# Shaping a minibinder against a gamma carbonic anhydrase family protein

An arginine stands on one of the strands of our target, a bacterial gamma carbonic anhydrase family protein, with histidines and greasy side chains nearby. Across this surface lies a helical minibinder of 73 residues.

Here is the target: MVPYKEISPKLDNSVFLADGARVVGDVVMEKNGSVWFNAVVRGDVHSIYIGENTNIQDNALIHCTFKKFPTKIGKNVSIGHLAIVHGCTIENGCLIGMGAIIMDDAVIGEDSIVGAGSIVTQGVKIPPRSLVIGSPAKVIRQVTDKEVEGILATTLRYLEYAKGFDFTVG

And here is the starting binder: SSEEDEEEARELFLEWIRIMFENGVPNPERIARAMLKIFRRAFAGNPEYIRELERAANELMAELKAEQRRRKQ

Co-folded model of the target and the binder:
């Protein structure tokens, strides 16, 4: 954890930080969150909030736009490897595919899936339970109940992975 | 527009590369190439954009490596 201008991250004691994970400045992470190998969460130009059980996977970047937008990520979210989440809102239960880019002022509605490598452009509001793919990303169908269960299962799997690295969790 | 969106995505991708170098992430070129592989699939219908993105990434990484060498001197 790294302070910025006297602001230190506020991480619940249960949050797992893998090797090379960097969490900087005005960041709040709720219980059972995890930041994986070399991922960067930079609250140095605006605030970042990350809800319960949310995992930020290898090499992902969570950042903000200096002028305008915080980043808010809900509970039970998985942010895929290499994803870039920048100045936006990701509601509860979403899966952000590996290498996806979510731009400023976008909103990813609850229980949605953003496909790998997709780009959700500035200000786009994605309804709940949407599968979005492409660049620019478009809603191609609704997320099924089975897919919602799969997203939650992924979140639980990352919680179990984190426990495997830290047997002295307080 | 598609061109504005592509330019914004390019800028965020280059920012991501810069942050990896600034933070001393191991093997940043390998990681950048992994991201480019994902983009090649996602942007398969726009090969010119991918070629430009690869060129911009390679140029930035060369600049960042040169900058790192100067700081060590």
């Amino acid at each position: 954890m790294v302070p910025y201008k006297e602001i230190s991250p506020k991480l619940d004691n249960s949050v797992f930080l893998a090797d090379g994970a960097r969490v900087v400045g005005d960041v709040v992470m709720e219980k059972n969150g995890s930041v994986w190998f070399n991922a960067v969460v930079r609250g140095d130009v605006h605030s970042i909030y990350i809800g319960e059980n949310t995992n930020i996977q290898d090499n992902a970047l969570i950042h903000c736009t200096f002028k305008k937008f915080p980043t808010k990520i809900g509970k039970n979210v998985s942010i895929g490897h290499l994803a870039i989440v920048h100045g936006c809102t990701i509601e509860n239960g979403c899966l952000i595919g590996m290498g996806a880019i979510i731009m400023d002022d976008a909103v990813i509605g609850e229980d949605s899936i953003v496909g790998a490598g997709s780009i959700v452009t500035q200000g786009v509001k994605i309804p709940p339970r949407s599968l979005v793919i492409g660049s620019p990303a478009k809603v191609i169908r609704q997320v099924t109940d089975k897919e919602v269960e799969g997203i939650l299962a992924t979140t639980l799997r990352y919680l179990e992975y984190a426990k495997g690295f830290d047997f002295t969790v307080g | 527009s598609s061109e504005e969106d592509e330019e914004e995505a390019r800028e965020l991708f280059l920012e991501w590369i810069r942050i990896m170098f600034e933070n001393g992430v191991p093997n940043p070129e390998r990681i950048a190439r992994a991201m480019l592989k994902i983009f090649r699939r996602a942007f398969a219908g726009n090969p010119e954009y991918i070629r430009e993105l690869e060129r911009a990434a390679n140029e930035l990484m060369a600049e960042l490596k040169a900058e790192q060498r100067r700081r060590k001197q």

Nothing is measured at the bench: every structure and outcome comes from a computer prediction. Each variant changes the binder and is compared with the reference, the best design so far.

## The first helix and its neighbours

We begin with E15L and E22Q. The binder's Glu15 hydrogen-bonds to the target's His63, and its Glu22 forms a salt bridge with that arginine, Arg42. Predicted affinity falls sharply. Leucine only grazes His63 and His86, while glutamine keeps an uncharged hydrogen bond to Arg42. Weaker polar pairing may be responsible, but we cannot separate the changes.

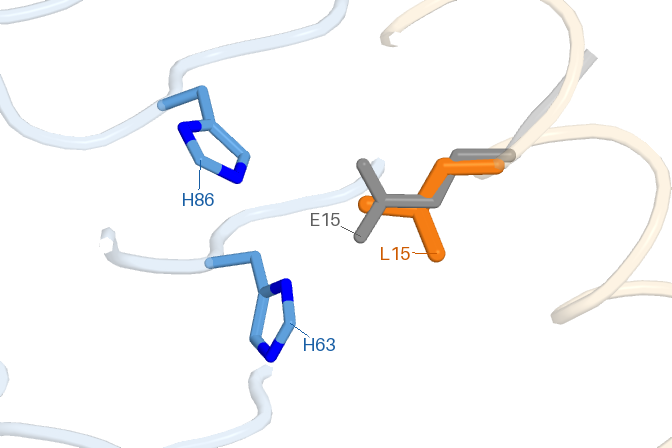
E15L beside the target's His63 and His86, with the old side chain gray, the new one orange and target residues blue. Only one of the repeated predictions is pictured each time, with dashes for its possible hydrogen bonds; only those that persist from model to model count as bonds in the text.

Consider A9I with P26L, where the alanine rests on the target's Ile119 and the proline brushes its Asn38. The pair worsens predicted binding. Isoleucine adds contact with the target's Met103 and leucine still just brushes Asn38, but the binder's Ile38 leaves the target's Met98. Perhaps the extra bulk shifts the fit.

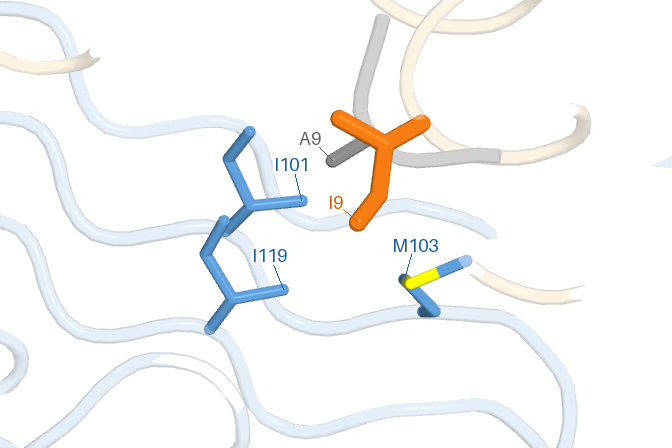
A9I with the target's Ile101, Met103 and Ile119.

Next come E8D and I19G. The binder's Glu8 lies against the target's Met103 and Gln122, and its Ile19 covers Val40, Arg42 and Leu61. This variant is expected to bind far less tightly than the reference. The model cannot place it reliably. Glycine plausibly empties a packed spot and loosens the helix, though the shorter aspartate may contribute.

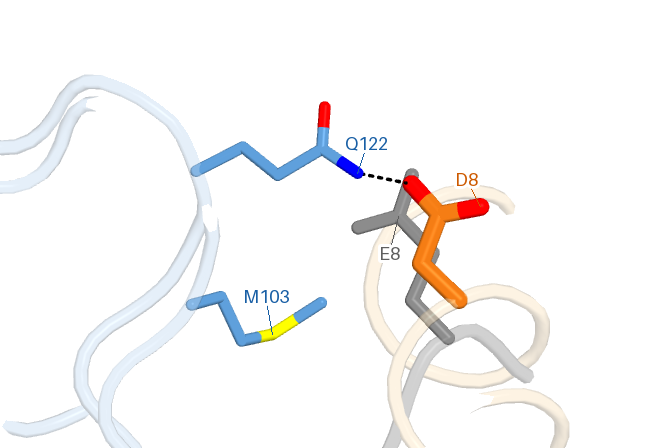
E8D with the target's Met103 and Gln122.

Now take D5E, E8L and F39H, whose original residues touch the target's Thr121, its Met103 and Gln122, and its Ile101, respectively. Predicted affinity holds level. Those contacts survive, and histidine adds packing on Ile119 and a hydrogen bond to the Gly99 backbone. These positions seem to allow some variety.

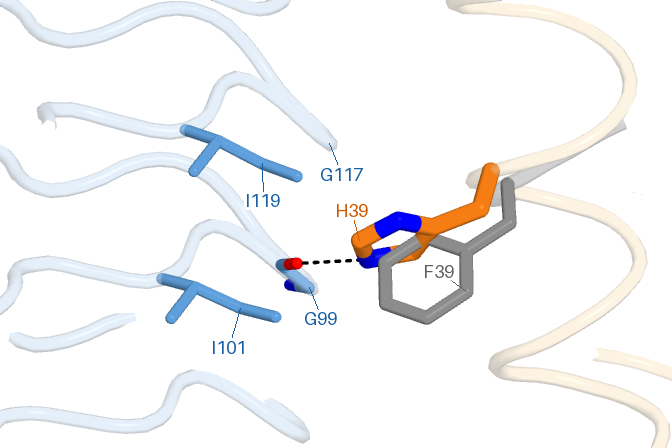
F39H among the target's Gly99, Ile101, Gly117 and Ile119.

## Along both helices and the connecting loop

Consider A9D with A42I, replacing alanines that sit against the target's Ile119 and Gly117. Modelled binding becomes much worse, and no dependable complex emerges. A charge beside a greasy residue could be costly, as could a branched side chain pressed against backbone.

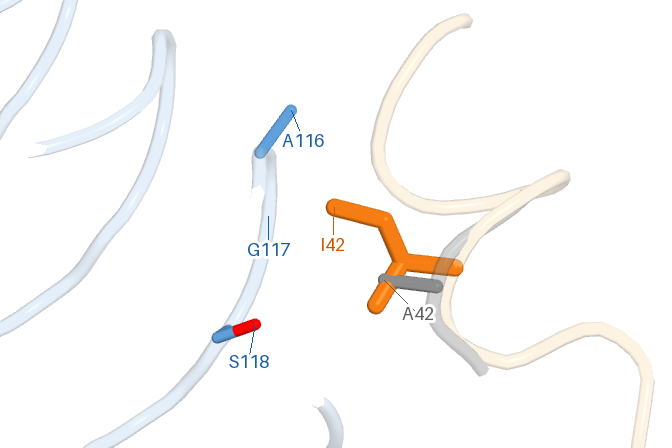
A42I, laid onto the earlier design's pose, by the target's Ala116, Gly117 and Ser118.

E15D, V25F and F39E alter the binder's contacts with the target's His63, Asn38 and Ile101, in that order. The prediction is that this variant binds far less tightly. Its position on the target is uncertain, so we can only speculate: phenylalanine may crowd the loop, or glutamate may sit poorly against Ile101.

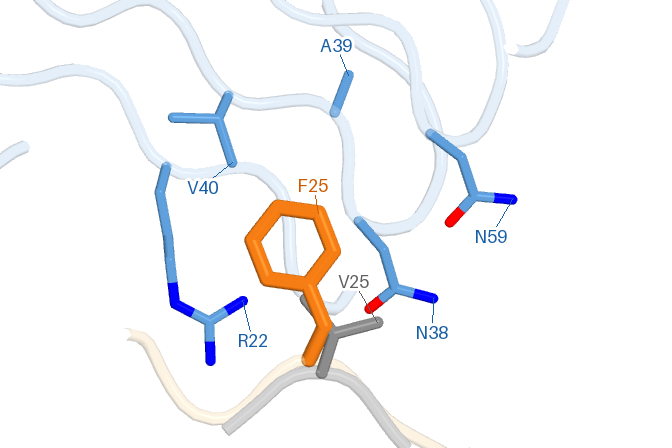
V25F, laid onto the earlier design's pose, near the target's Arg22, Asn38 and Val40.

We turn to E8R, M20N and N23L. The binder's Glu8 touches the target's Met103 and Gln122, Met20 has no steady partner, and Asn23 packs against Arg22 and hydrogen-bonds to it through the backbone. Predicted affinity rises, and this becomes the reference. With the old contacts intact, arginine adds a salt bridge to the target's Asp104 and leucine reaches its Val40, while Asn20 stays unengaged. Both better charge pairing and added nonpolar cover could explain the gain.

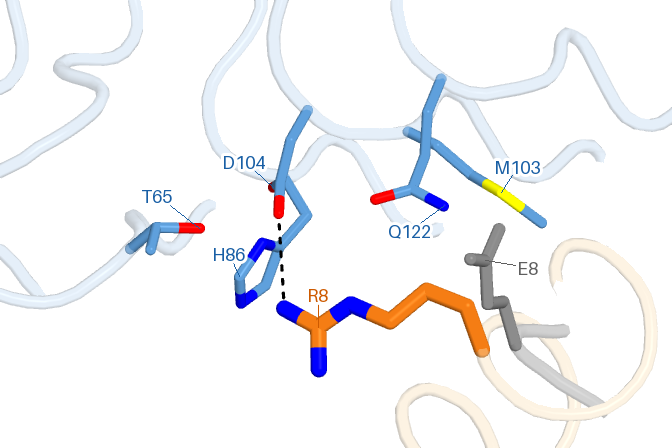
E8R with the target's Met103, Asp104 and Gln122.

Consider I19Q with I38V. The first isoleucine covers the target's Val40, Arg42 and Leu61, and the second its Met98 and Gly99. Computed binding worsens greatly. Glutamine hydrogen-bonds to Arg42 but gives up Val40 and Leu61, and valine falls short of Met98. The new bond apparently cannot repay the lost packing.

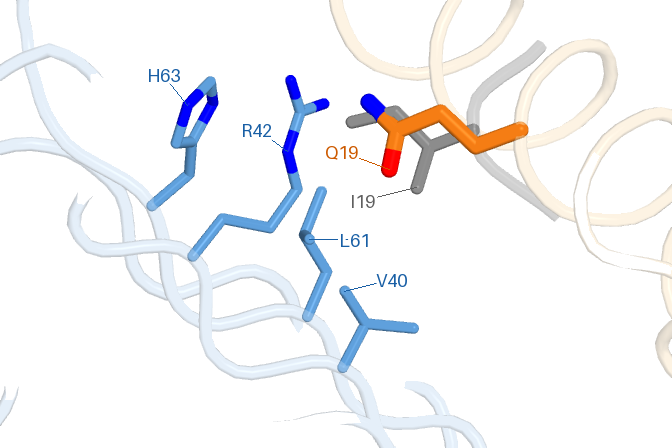
I19Q among the target's Val40, Arg42, Leu61 and His63.

E15A and V25T replace the binder residues that hydrogen-bond to the target's His63 and lean on its Asn38. This variant is predicted to bind about as well as the reference, which we retain. Threonine keeps the Asn38 contact and alanine has no steady partner. The binder's Glu22 also loses its salt bridge, and its Met35 leaves the target's Ile101. So neither the His63 bond nor that bridge looks indispensable, which complicates our reading of the first variant.

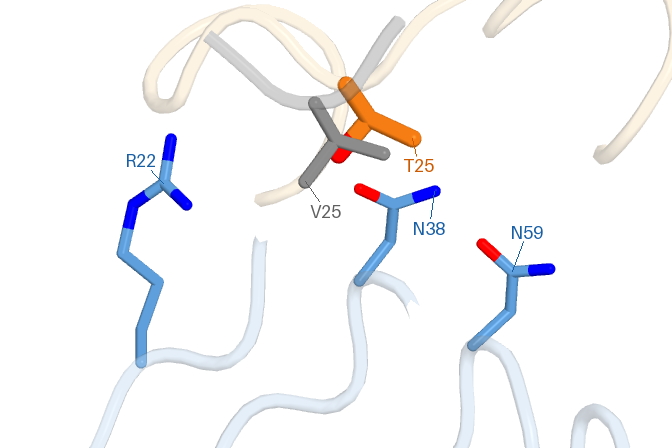
V25T near the target's Arg22, Asn38 and Asn59.

Now come E15H, E22Q and A42E, at binder positions that meet the target's His63, Arg42 and Gly117, respectively. Predicted affinity drops steeply. Histidine preserves the His63 bond, glutamine hardly reaches Arg42, and the new glutamate lies against Ala116 and Gly117. Both variants containing E22Q fare badly, but here an acid pressed against backbone is another suspect.

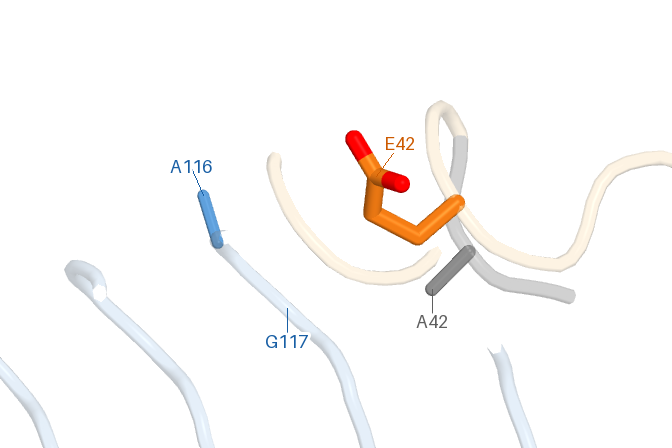
A42E against the target's Ala116 and Gly117.

## The hydrophobic middle

Consider W16F with A34Q. The binder's tryptophan packs against the target's Leu61, Leu82 and Ile84 and hydrogen-bonds to the Asn59 backbone, while the alanine skims Leu82. The pair improves predicted binding and becomes the reference. Phenylalanine keeps only Leu61 and Ile84, glutamine still skims Leu82, and the binder's Glu15 gains a hydrogen bond to the target's His86. The smaller ring may let the helix settle, though glutamine's share is unknown.

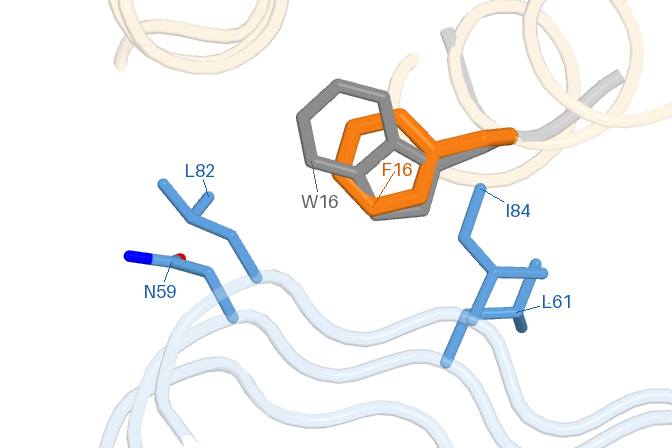
W16F with the target's Asn59, Leu61, Leu82 and Ile84.

Next are M35L and F43L. The methionine touches the target's Ile84, Gly99 and Ile101, and the phenylalanine its Ile119 and Ser135. This variant is expected to bind more tightly, so we carry it forward. Leu35 keeps just Gly99, and Leu43 just Ser135. Elsewhere the binder's Ala9 and Leu12 pick up the target's Ile119 and Met103, while its Pro26 leaves Asn38. Trimming the second helix may help the first seat itself.

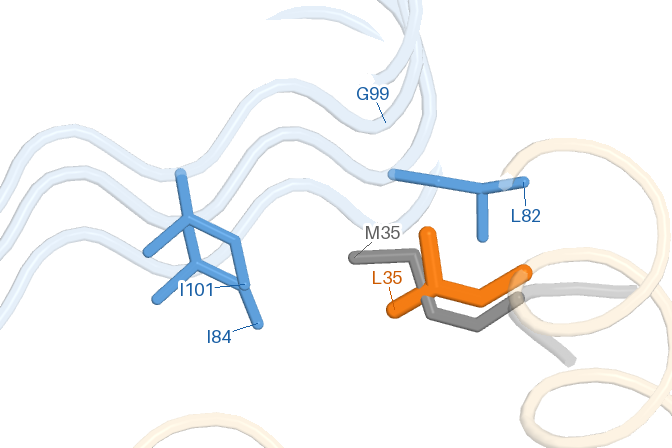
M35L with the target's Leu82, Ile84, Gly99 and Ile101.

## Edges and outer surfaces

Take G24Q, I31S and F39L. The glycine's backbone hydrogen-bonds to the target's Arg22, the isoleucine rests on its Asn59, and the phenylalanine on its Ile101. Predicted affinity is essentially unchanged, and the reference stands. The backbone bond persists, serine hydrogen-bonds to Asn59, leucine moves to Gly117, and the binder's Pro26 regains Asn38. These look like even trades.

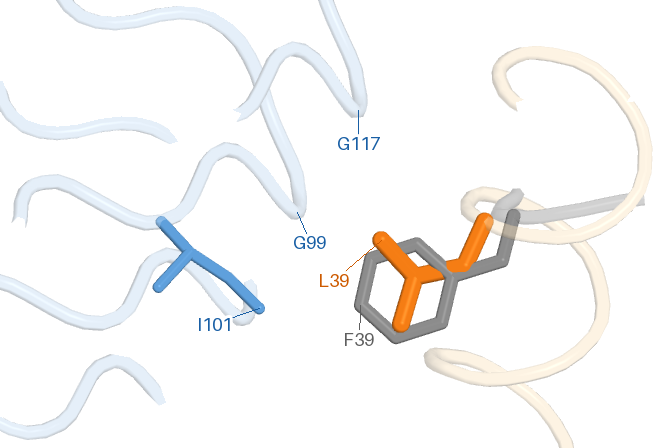
F39L with the target's Gly99, Ile101 and Gly117.

Consider E6R with R69A, at binder positions with no lasting target contact. They leave modelled binding about where it was. Neither replacement engages the target, which probably explains why.

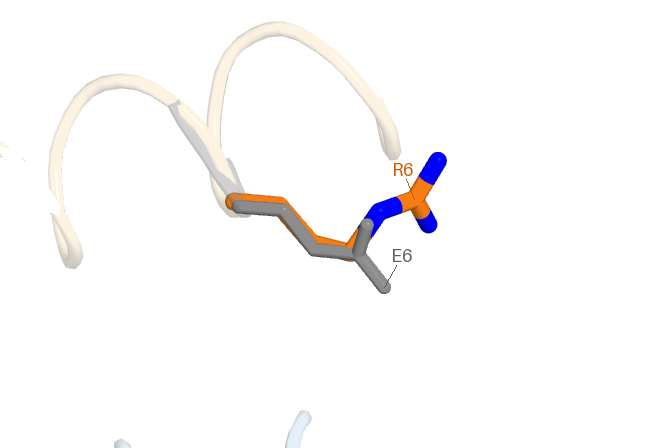
E6R, with no target residue close enough to draw.

F39L, A42N and L43R change the binder residues facing the target's Ile101, Gly117 and Ser135, respectively. This variant is predicted to bind about as tightly as the reference and is not adopted. Leucine spans Ile101, Gly117 and Ile119, and the binder's Leu35 reaches Ile84. Asparagine hydrogen-bonds to Ser118 and the backbone of Ala116 and Gly117, while arginine finds no steady partner. Gains may offset losses, and position 42 can evidently hold more than alanine.

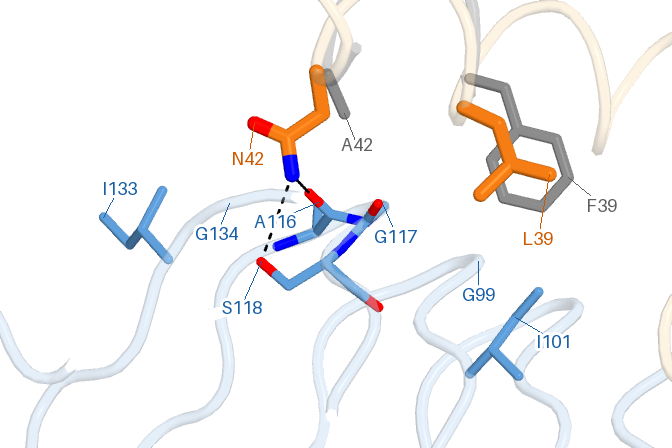
A42N and F39L near the target's Ile101, Ala116, Gly117 and Ser118.

## What this surface asks for

The best design carries E8R, W16F, M20N, N23L, A34Q, M35L and F43L. Its interface is modelled with confidence, and its predicted binding is far better than at the start.

Its sequence is: SSEEDEERARELFLEFIRINFELGVPNPERIARQLLKIFRRALAGNPEYIRELERAANELMAELKAEQRRRKQ

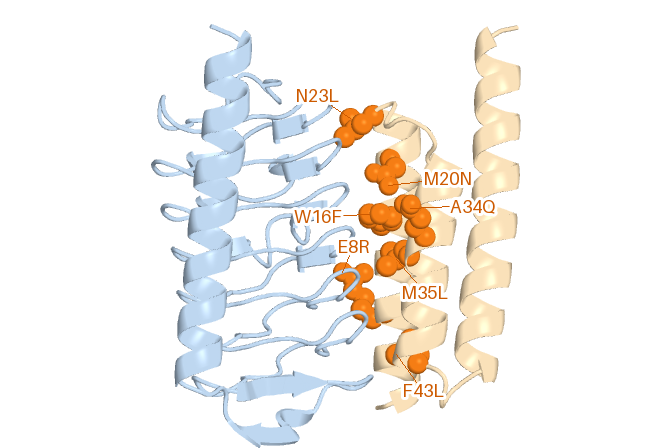
The final complex, with the target pale blue, the binder pale orange and the changed side chains as orange spheres.

The predictions favor a nonpolar core of moderate bulk. On the binder's first helix, that means Leu12 against the target's His86 and Met103, Phe16 on Leu61 and Ile84, Ile19 on Arg42 and Leu61, and Leu23 on Arg22 and Val40. On the second, they favor leucines at 35 and 43, with Ile38 reaching the target's Met98.

Around that core, they favor Arg8 opposite the target's Asp104 and keeping Glu22 opposite its Arg42. Binder position 15 tolerates alanine, 39 accepts phenylalanine, histidine or leucine, and 9 seems best left small. Position 42 suits alanine or a backbone-bonding asparagine.

They discourage glycine or glutamine at binder position 19, glutamine at 22, isoleucine or glutamate at 42, and acids at 9 or 39. Because the changes come in groups, each preference remains an inference.